Researcher: The target is the tellurite resistance protein TerB from Rhodobacterales, possibly just one domain of it. The site is a mostly helical surface with a short loop, mixing charged and hydrophobic side chains. Our binder is an antibody Fv, numbered sequentially along each chain.

Target: MPFILALLGIIVTAYFWANRARNAGNVARDIVDMAGDVRLAARRFGFTRKANVHPVESIEDPDIAAASLAHAFVALDEMPSKDQQQIMLIQLRSVLRVDQETAQELLVLGTWLVNECGGPMPAITRIAKKLYRLQGASALEPVTEILTGIKKAEGEAMSQRQEEALSEIRTILRVR

Starting design: VH: EVQLVESGGGLVQPGGSLRLSCAASGFTFDFFIMSWVRQAPGKGLEWVSVIYSTGITYYADSVKGRFTISRHNSKNTLYLQMNSLRAEDTAVYYCARLLYDDNVWGQGTTVTVSS VL: DIVMTQSPSFLSASVGDRVTITCRASQGSIRKLAWYQQKPGKAPKLLIYAASNLASGVPSRFSGSGSGTEFTLTISSLQPEDFATYYCQQQHSWSTITFGQGTKLEIK

Modelled complex:
Amino acid sequence: MPFILALLGIIVTAYFWANRARNAGNVARDIVDMAGDVRLAARRFGFTRKANVHPVESIEDPDIAAASLAHAFVALDEMPSKDQQQIMLIQLRSVLRVDQETAQELLVLGTWLVNECGGPMPAITRIAKKLYRLQGASALEPVTEILTGIKKAEGEAMSQRQEEALSEIRTILRVR
Amino acid sequence: EVQLVESGGGLVQPGGSLRLSCAASGFTFDFFIMSWVRQAPGKGLEWVSVIYSTGITYYADSVKGRFTISRHNSKNTLYLQMNSLRAEDTAVYYCARLLYDDNVWGQGTTVTVSS
Amino acid sequence: DIVMTQSPSFLSASVGDRVTITCRASQGSIRKLAWYQQKPGKAPKLLIYAASNLASGVPSRFSGSGSGTEFTLTISSLQPEDFATYYCQQQHSWSTITFGQGTKLEIK
């Protein structure tokens, strides 16, 4: 499908950016796996990119929006470590009530969507607004559970950027 | 291993109160959403309440205002305070960790509400 | 709220029979549907999640299908240990879940 091919092109671009931060030993395999994983995740969730709109506007499943916010929140200071990815998966399974494979695919798609927003902070604002349109203020408490649960599981305090992001999410998802 | 053990059930008159407890072991209790599910004699399963690790709660309409779910994370214990009990609250009450692909249930504790 | 209605409420069948149980939602597209088996005096056991995925340790004679508002559980060749009560369960939003009323499967 044309949208899947567009997603693949975007993933290849993101791969080049990430690869400059890593050793070259797994470059070809990582590119193929990431591109394939995003394509499969998009198909699994029925994610079809609408023509002439930002990819975030094509989100129709709130699980995608929530997983994208979790990734953006953790990535505010640096790329998520494997330990942070596992903690995110636990929170997604618990709060969204999805299985392990679904949580993994949500994060794959969420990582791509965050990159489409130009980074974690622009993603927080744009995706929280989309989530409000999908689910309204009822999304606030589950999203708060995911984000604060990640920091509780890590045993670390939120960074200043993470505190600001949580405050922004609360403002966007709040009923007023 | 992973275990949930309910206690506190018993016989109570209509209008009375009971507090159920659920002791959790074998997993990091703090990280998980916990639920109560009940089953009246000869009837089906009815979800009762859920509590998030942060303390946020939701209730089925049938118990809202009368039941209070709570947790004590450092004691690995889930609670259900049941007030203003009615005959229709008679059931086996299960403590549960309901992940979509992996569920853990307690053995249940019986609450009987009758005159 | 969404009501989940199972059909039939009772089913009598023999070992070796093929059995189909249907679950219908009152509205909406069900995102997260599961099937449970419960034997007398025991807690429920997860059989199927995501409408069609077998839970760990569940025999392949169990299968699930469906989407939207209608879902089925099929037992392809009934075994003696399959006589139990079966429930469908769905989750709408992230905060609440709903069970069907149950289908009791008895030996003929």

Modeller: All structures and binding outcomes here are computed, and none is measured. Each variant is compared with the parent, the best design so far.

Researcher: What does heavy-chain S53R do? This CDR-H2 serine hydrogen-bonds to the target's E145.

Modeller: It ranks better and becomes the parent. Arginine keeps the backbone hydrogen bond, adds a salt bridge to E145 and reaches the target's T148 and K152. Its charge and length probably both help here.

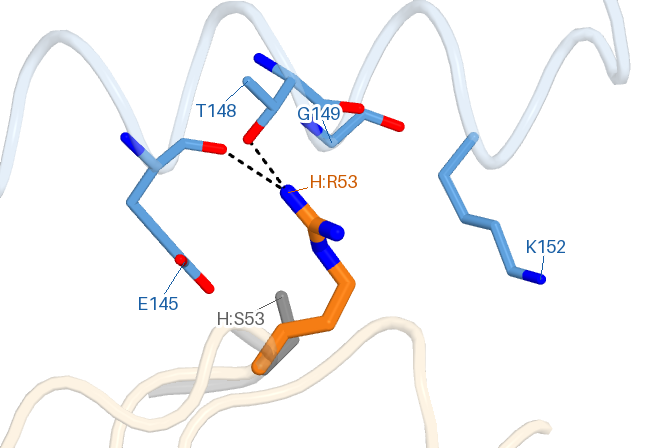
Heavy-chain S53R beside target E145, T148, G149 and K152, with the old side chain gray, the new one orange and target residues blue. These views use one predicted model apiece and draw its polar contacts as dashes; some don't hold up in repeat predictions, and the text doesn't count them.

Researcher: And heavy-chain Y52R/R53M/Y58N/L98R? On the target, Y52 lies against E141, P142 and E145, R53 pairs with E145, Y58 hydrogen-bonds to E141, and L98 grazes R97.

Modeller: That ranks far worse, with no reliable placement on the target. Disturbing three CDR-H2 contacts at once may be responsible, but the substitutions can't be separated.

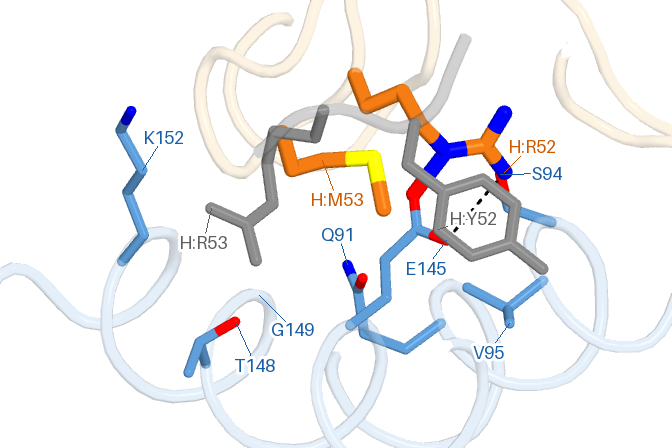
Heavy-chain Y52R/R53M near target S94, V95, E145 and T148.

Researcher: What about heavy-chain F32R/Y52R/T54K with light-chain Y49N? F32 brushes the target's S94, Y52 and T54 both contact its E145, and Y49 rests on its D99.

Modeller: Far worse again, and the binding mode is uncertain. Three aromatic rings are lost, and adding positive charge to face an acidic patch evidently doesn't suffice.

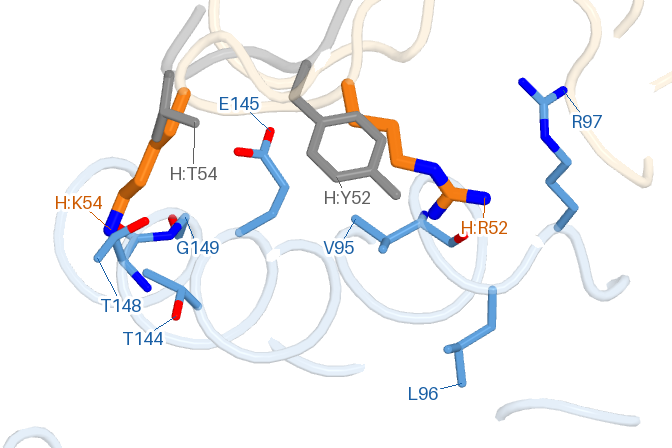
Heavy-chain Y52R/T54K laid onto the parent's pose, near target V95, E145 and T148.

Researcher: How does heavy-chain F31N/I56V/Y58S with light-chain R31T fare? F31 touches the target's A153, and I56 and Y58 its E141. In the starting design, R31 forms salt bridges with its D61 and D63.

Modeller: It ranks far worse, without a dependable pose. All four side chains shrink, so lost contact is a plausible cause.

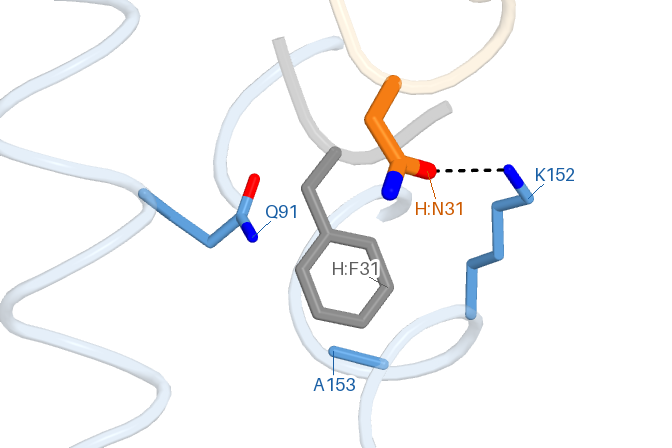
Heavy-chain F31N near target Q91, K152 and A153.

Researcher: What happens with heavy-chain T54S? The threonine hydrogen-bonds to the target's E145.

Modeller: This ranks better and is carried forward. Serine keeps that bond and adds one through its backbone, while heavy-chain R53 gains contact with the target's G149. Dropping the methyl group may let the loop settle closer.

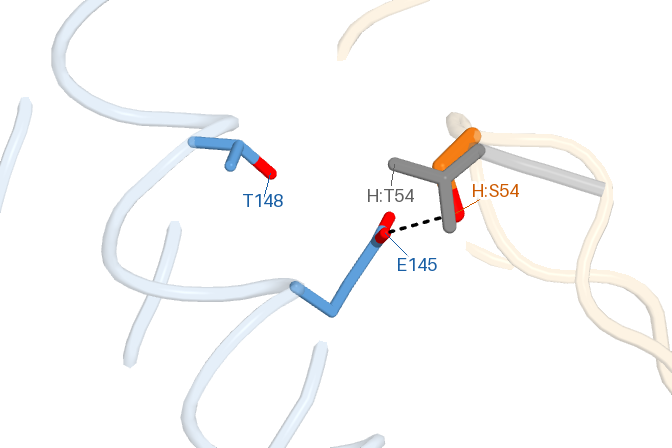
Heavy-chain T54S beside target E145 and T148.

Researcher: And heavy-chain D30S/F31Y/Y52H/R53A? On the target, D30 grazes K152, F31 sits against I90 and A153, Y52 covers P142 and E145, and R53 holds its salt bridge.

Modeller: The variant ranks better and takes over as parent, in a shifted pose. S30 hydrogen-bonds to the backbone of target A153, while Y31 adds contact with target I87 and a backbone hydrogen bond to Q91. H52 makes only light contact, and A53 lies against target G149. The salt bridge goes, as do heavy-chain S54's hydrogen bonds to E145. A closer CDR-H1 fit may compensate, though no substitution can be credited alone.

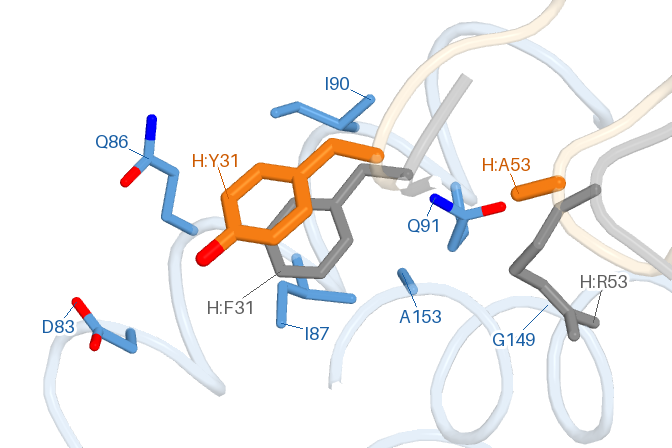
Heavy-chain F31Y/R53A near target I87, I90, Q91, G149 and A153, with the old binder laid onto the new pose.

Researcher: What about heavy-chain F32Y? In this pose, the CDR-H1 phenylalanine leans on the target's I90.

Modeller: It ranks about the same, so the parent stays. Tyrosine preserves the ring and the I90 contact, and its hydroxyl seems to add little.

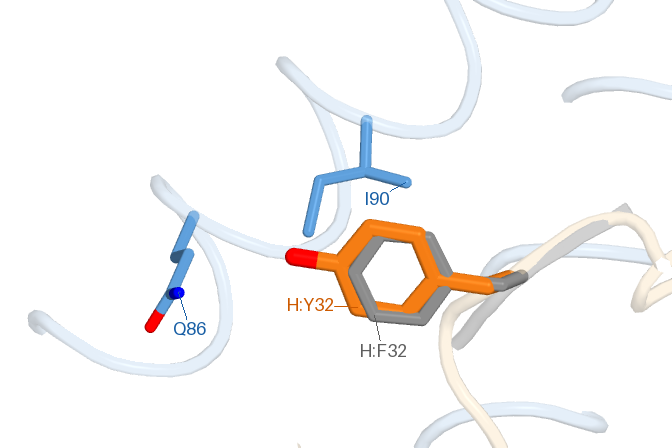
Heavy-chain F32Y beside target Q86 and I90.

Researcher: And heavy-chain I33S, where isoleucine sits against the target's S94?

Modeller: That ranks worse. Serine hardly reaches S94, and hydrogen bonds disappear between heavy-chain Y58 and target E145, and between light-chain H92 and target R97. Isoleucine's bulk probably helps seat the surrounding loops.

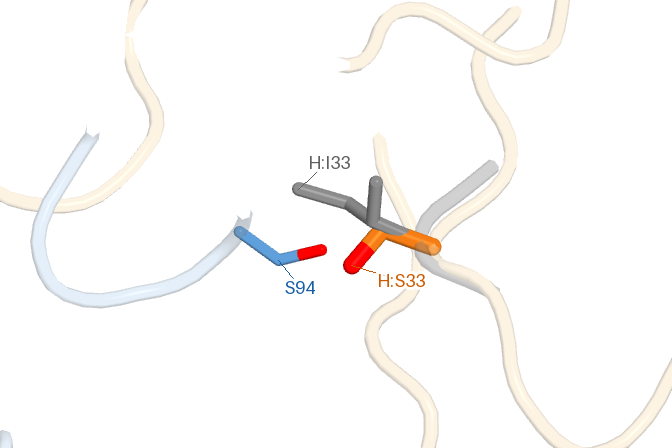
Heavy-chain I33S beside target S94.

Researcher: How does heavy-chain F32L do? It replaces the ring against the target's I90.

Modeller: It ranks far worse. Leucine still touches I90, but heavy-chain S30 loses its hold on target A153. The contacts don't fully explain so large a drop. Since tyrosine is tolerated, a ring may support the shape of CDR-H1.

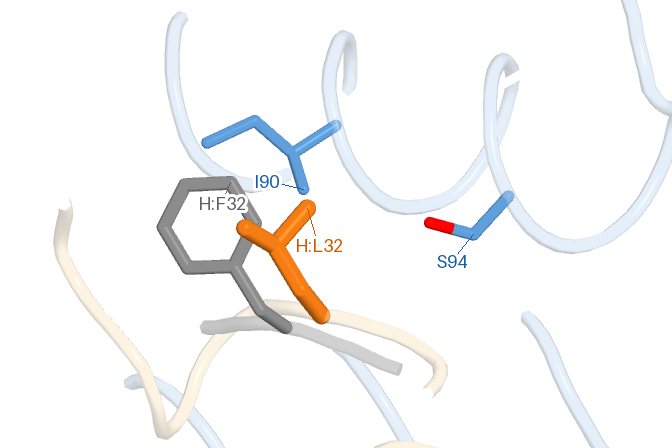
Heavy-chain F32L beside target I90 and S94.

Researcher: What of heavy-chain S30E/Y31F/S54I/Y100R? On the target, S30 meets A153, Y31 covers I87 and I90, S54 touches E145 and T148, and Y100 lies along R97, V98 and D99.

Modeller: The ranking is far worse, and no trustworthy pose emerges. Arginine near the target's R97 could be repelled, but all three heavy-chain loops change, so that is a guess.

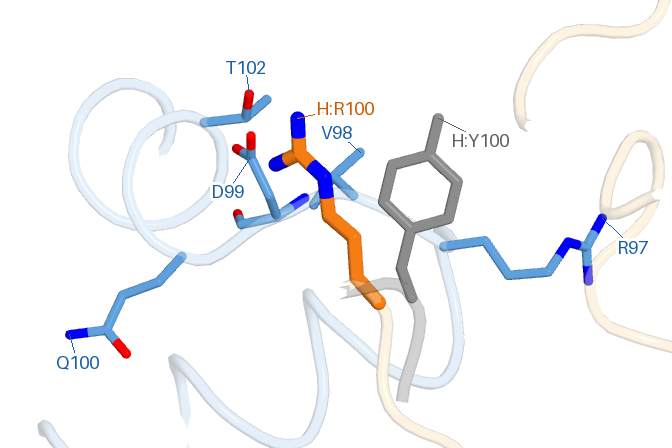
Heavy-chain Y100R laid onto the parent's pose, near target R97, V98 and D99.

Researcher: And heavy-chain S30Y/Y31V/A53F with light-chain W94V? S30 and Y31 share the target's A153, A53 faces its G149, and W94 touches its V95 and R97.

Modeller: This ranks far worse, with the placement unresolved. Rings arrive where small residues sit close and vanish where they make broad contact, so both crowding and gaps are possible.

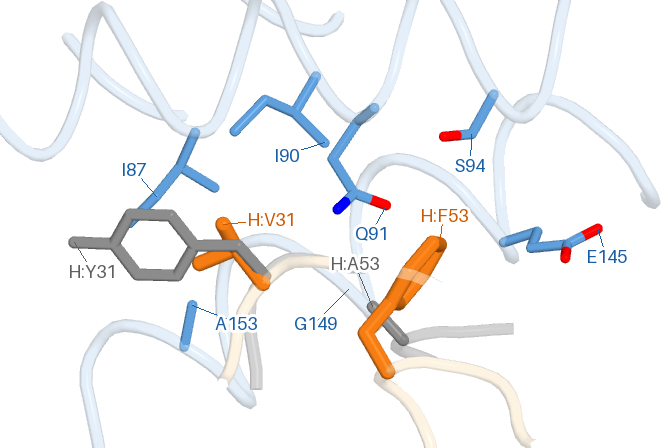
Heavy-chain Y31V/A53F near target I87, I90, G149 and A153.

Researcher: What does heavy-chain L99F do? This CDR-H3 leucine rests on the target's S94.

Modeller: It ranks worse, although phenylalanine also reaches the target's I90 and R93. The contacts don't account for that, but the rigid ring may fit less comfortably.

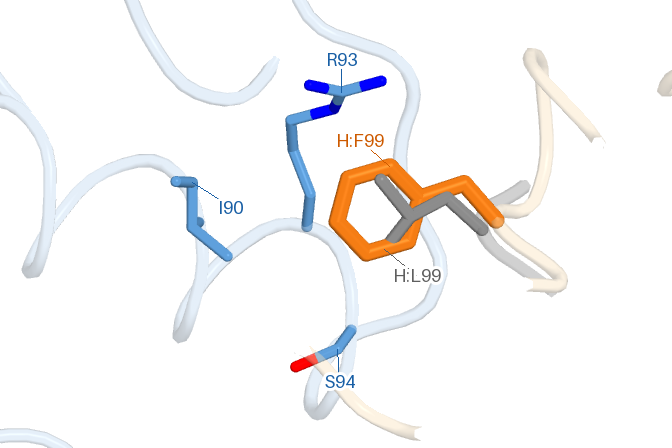
Heavy-chain L99F beside target I90, R93 and S94.

Researcher: What about heavy-chain Y100G/D102Y with light-chain Y49P/S93F? On the target, Y100 spans R97 to D99, D102 skims R93, Y49 touches D99, and S93 grazes R97.

Modeller: It ranks far worse and yields no convincing pose. Two tyrosines leave the target's loop, and glycine and proline may also disturb the antibody's backbone.

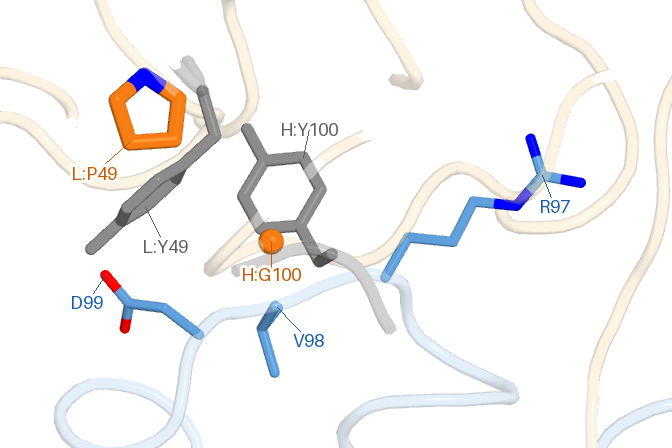
Heavy-chain Y100G and light-chain Y49P near target R97, V98 and D99.

Researcher: And heavy-chain I56L/Y58F with light-chain S95K/I97Y? I56 touches the target's E145, and Y58 hydrogen-bonds to its E141 and E145. The two CDR-L3 residues make no steady contact.

Modeller: This ranks better and is kept. L56 stays against E145, while F58 gives up the hydrogen bonds. Light-chain K95 forms a salt bridge with E141, and Y97 lies against target R97. Those new contacts may outweigh the losses, though none is tested alone.

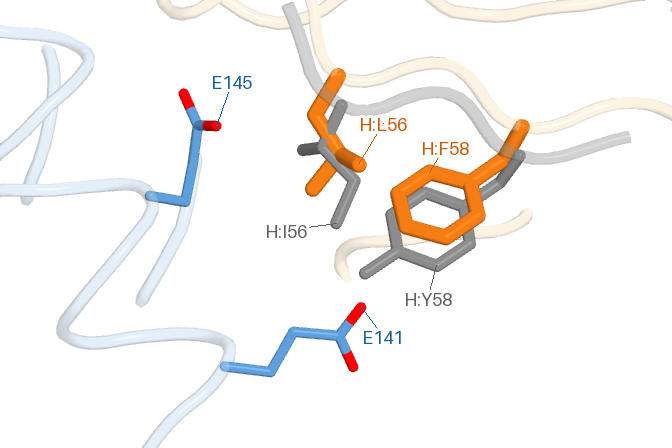
Heavy-chain I56L/Y58F beside target E141 and E145.

Researcher: Which design is best overall?

Modeller: That one, which ranks far better than the start and has a confidently predicted interface. It carries heavy-chain D30S/F31Y/Y52H/S53A/T54S/I56L/Y58F and light-chain S95K/I97Y.

Final design: VH: EVQLVESGGGLVQPGGSLRLSCAASGFTFSYFIMSWVRQAPGKGLEWVSVIHASGLTFYADSVKGRFTISRHNSKNTLYLQMNSLRAEDTAVYYCARLLYDDNVWGQGTTVTVSS VL: DIVMTQSPSFLSASVGDRVTITCRASQGSIRKLAWYQQKPGKAPKLLIYAASNLASGVPSRFSGSGSGTEFTLTISSLQPEDFATYYCQQQHSWKTYTFGQGTKLEIK

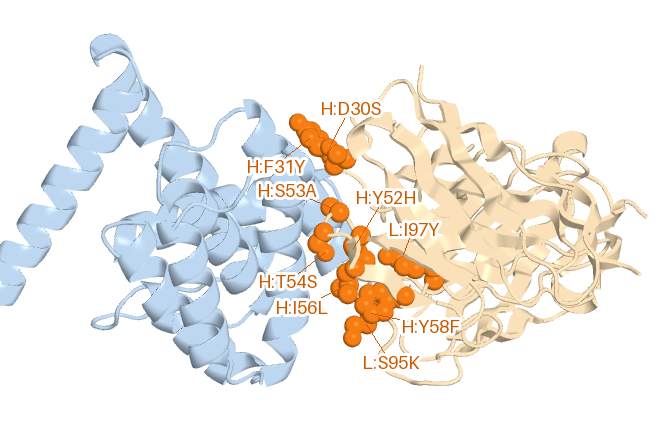
The final complex, with the target pale blue, the binder pale orange and side chains that differ from the start as orange spheres.

Researcher: What does this target want from a binder?

Modeller: The predictions favor aromatic rings at heavy-chain 31 and 32 against the target's I90, with isoleucine at 33 and leucine at 99 against its S94. Target E145 suits hydrogen bonds from CDR-H2, including serine at 54, while a salt bridge from position 53 is dispensable in the shifted pose.

In the best model, heavy-chain Y100 and light-chain Y49, W94 and Y97 surround the target's R97 to D99 loop. Heavy-chain D101 pairs with target R93, and light-chain K95 with target E141, though none of these is tested singly.

The predictions argue against leucine at heavy-chain 32, serine at 33, phenylalanine at 99, and combinations that strip several contacting rings at once.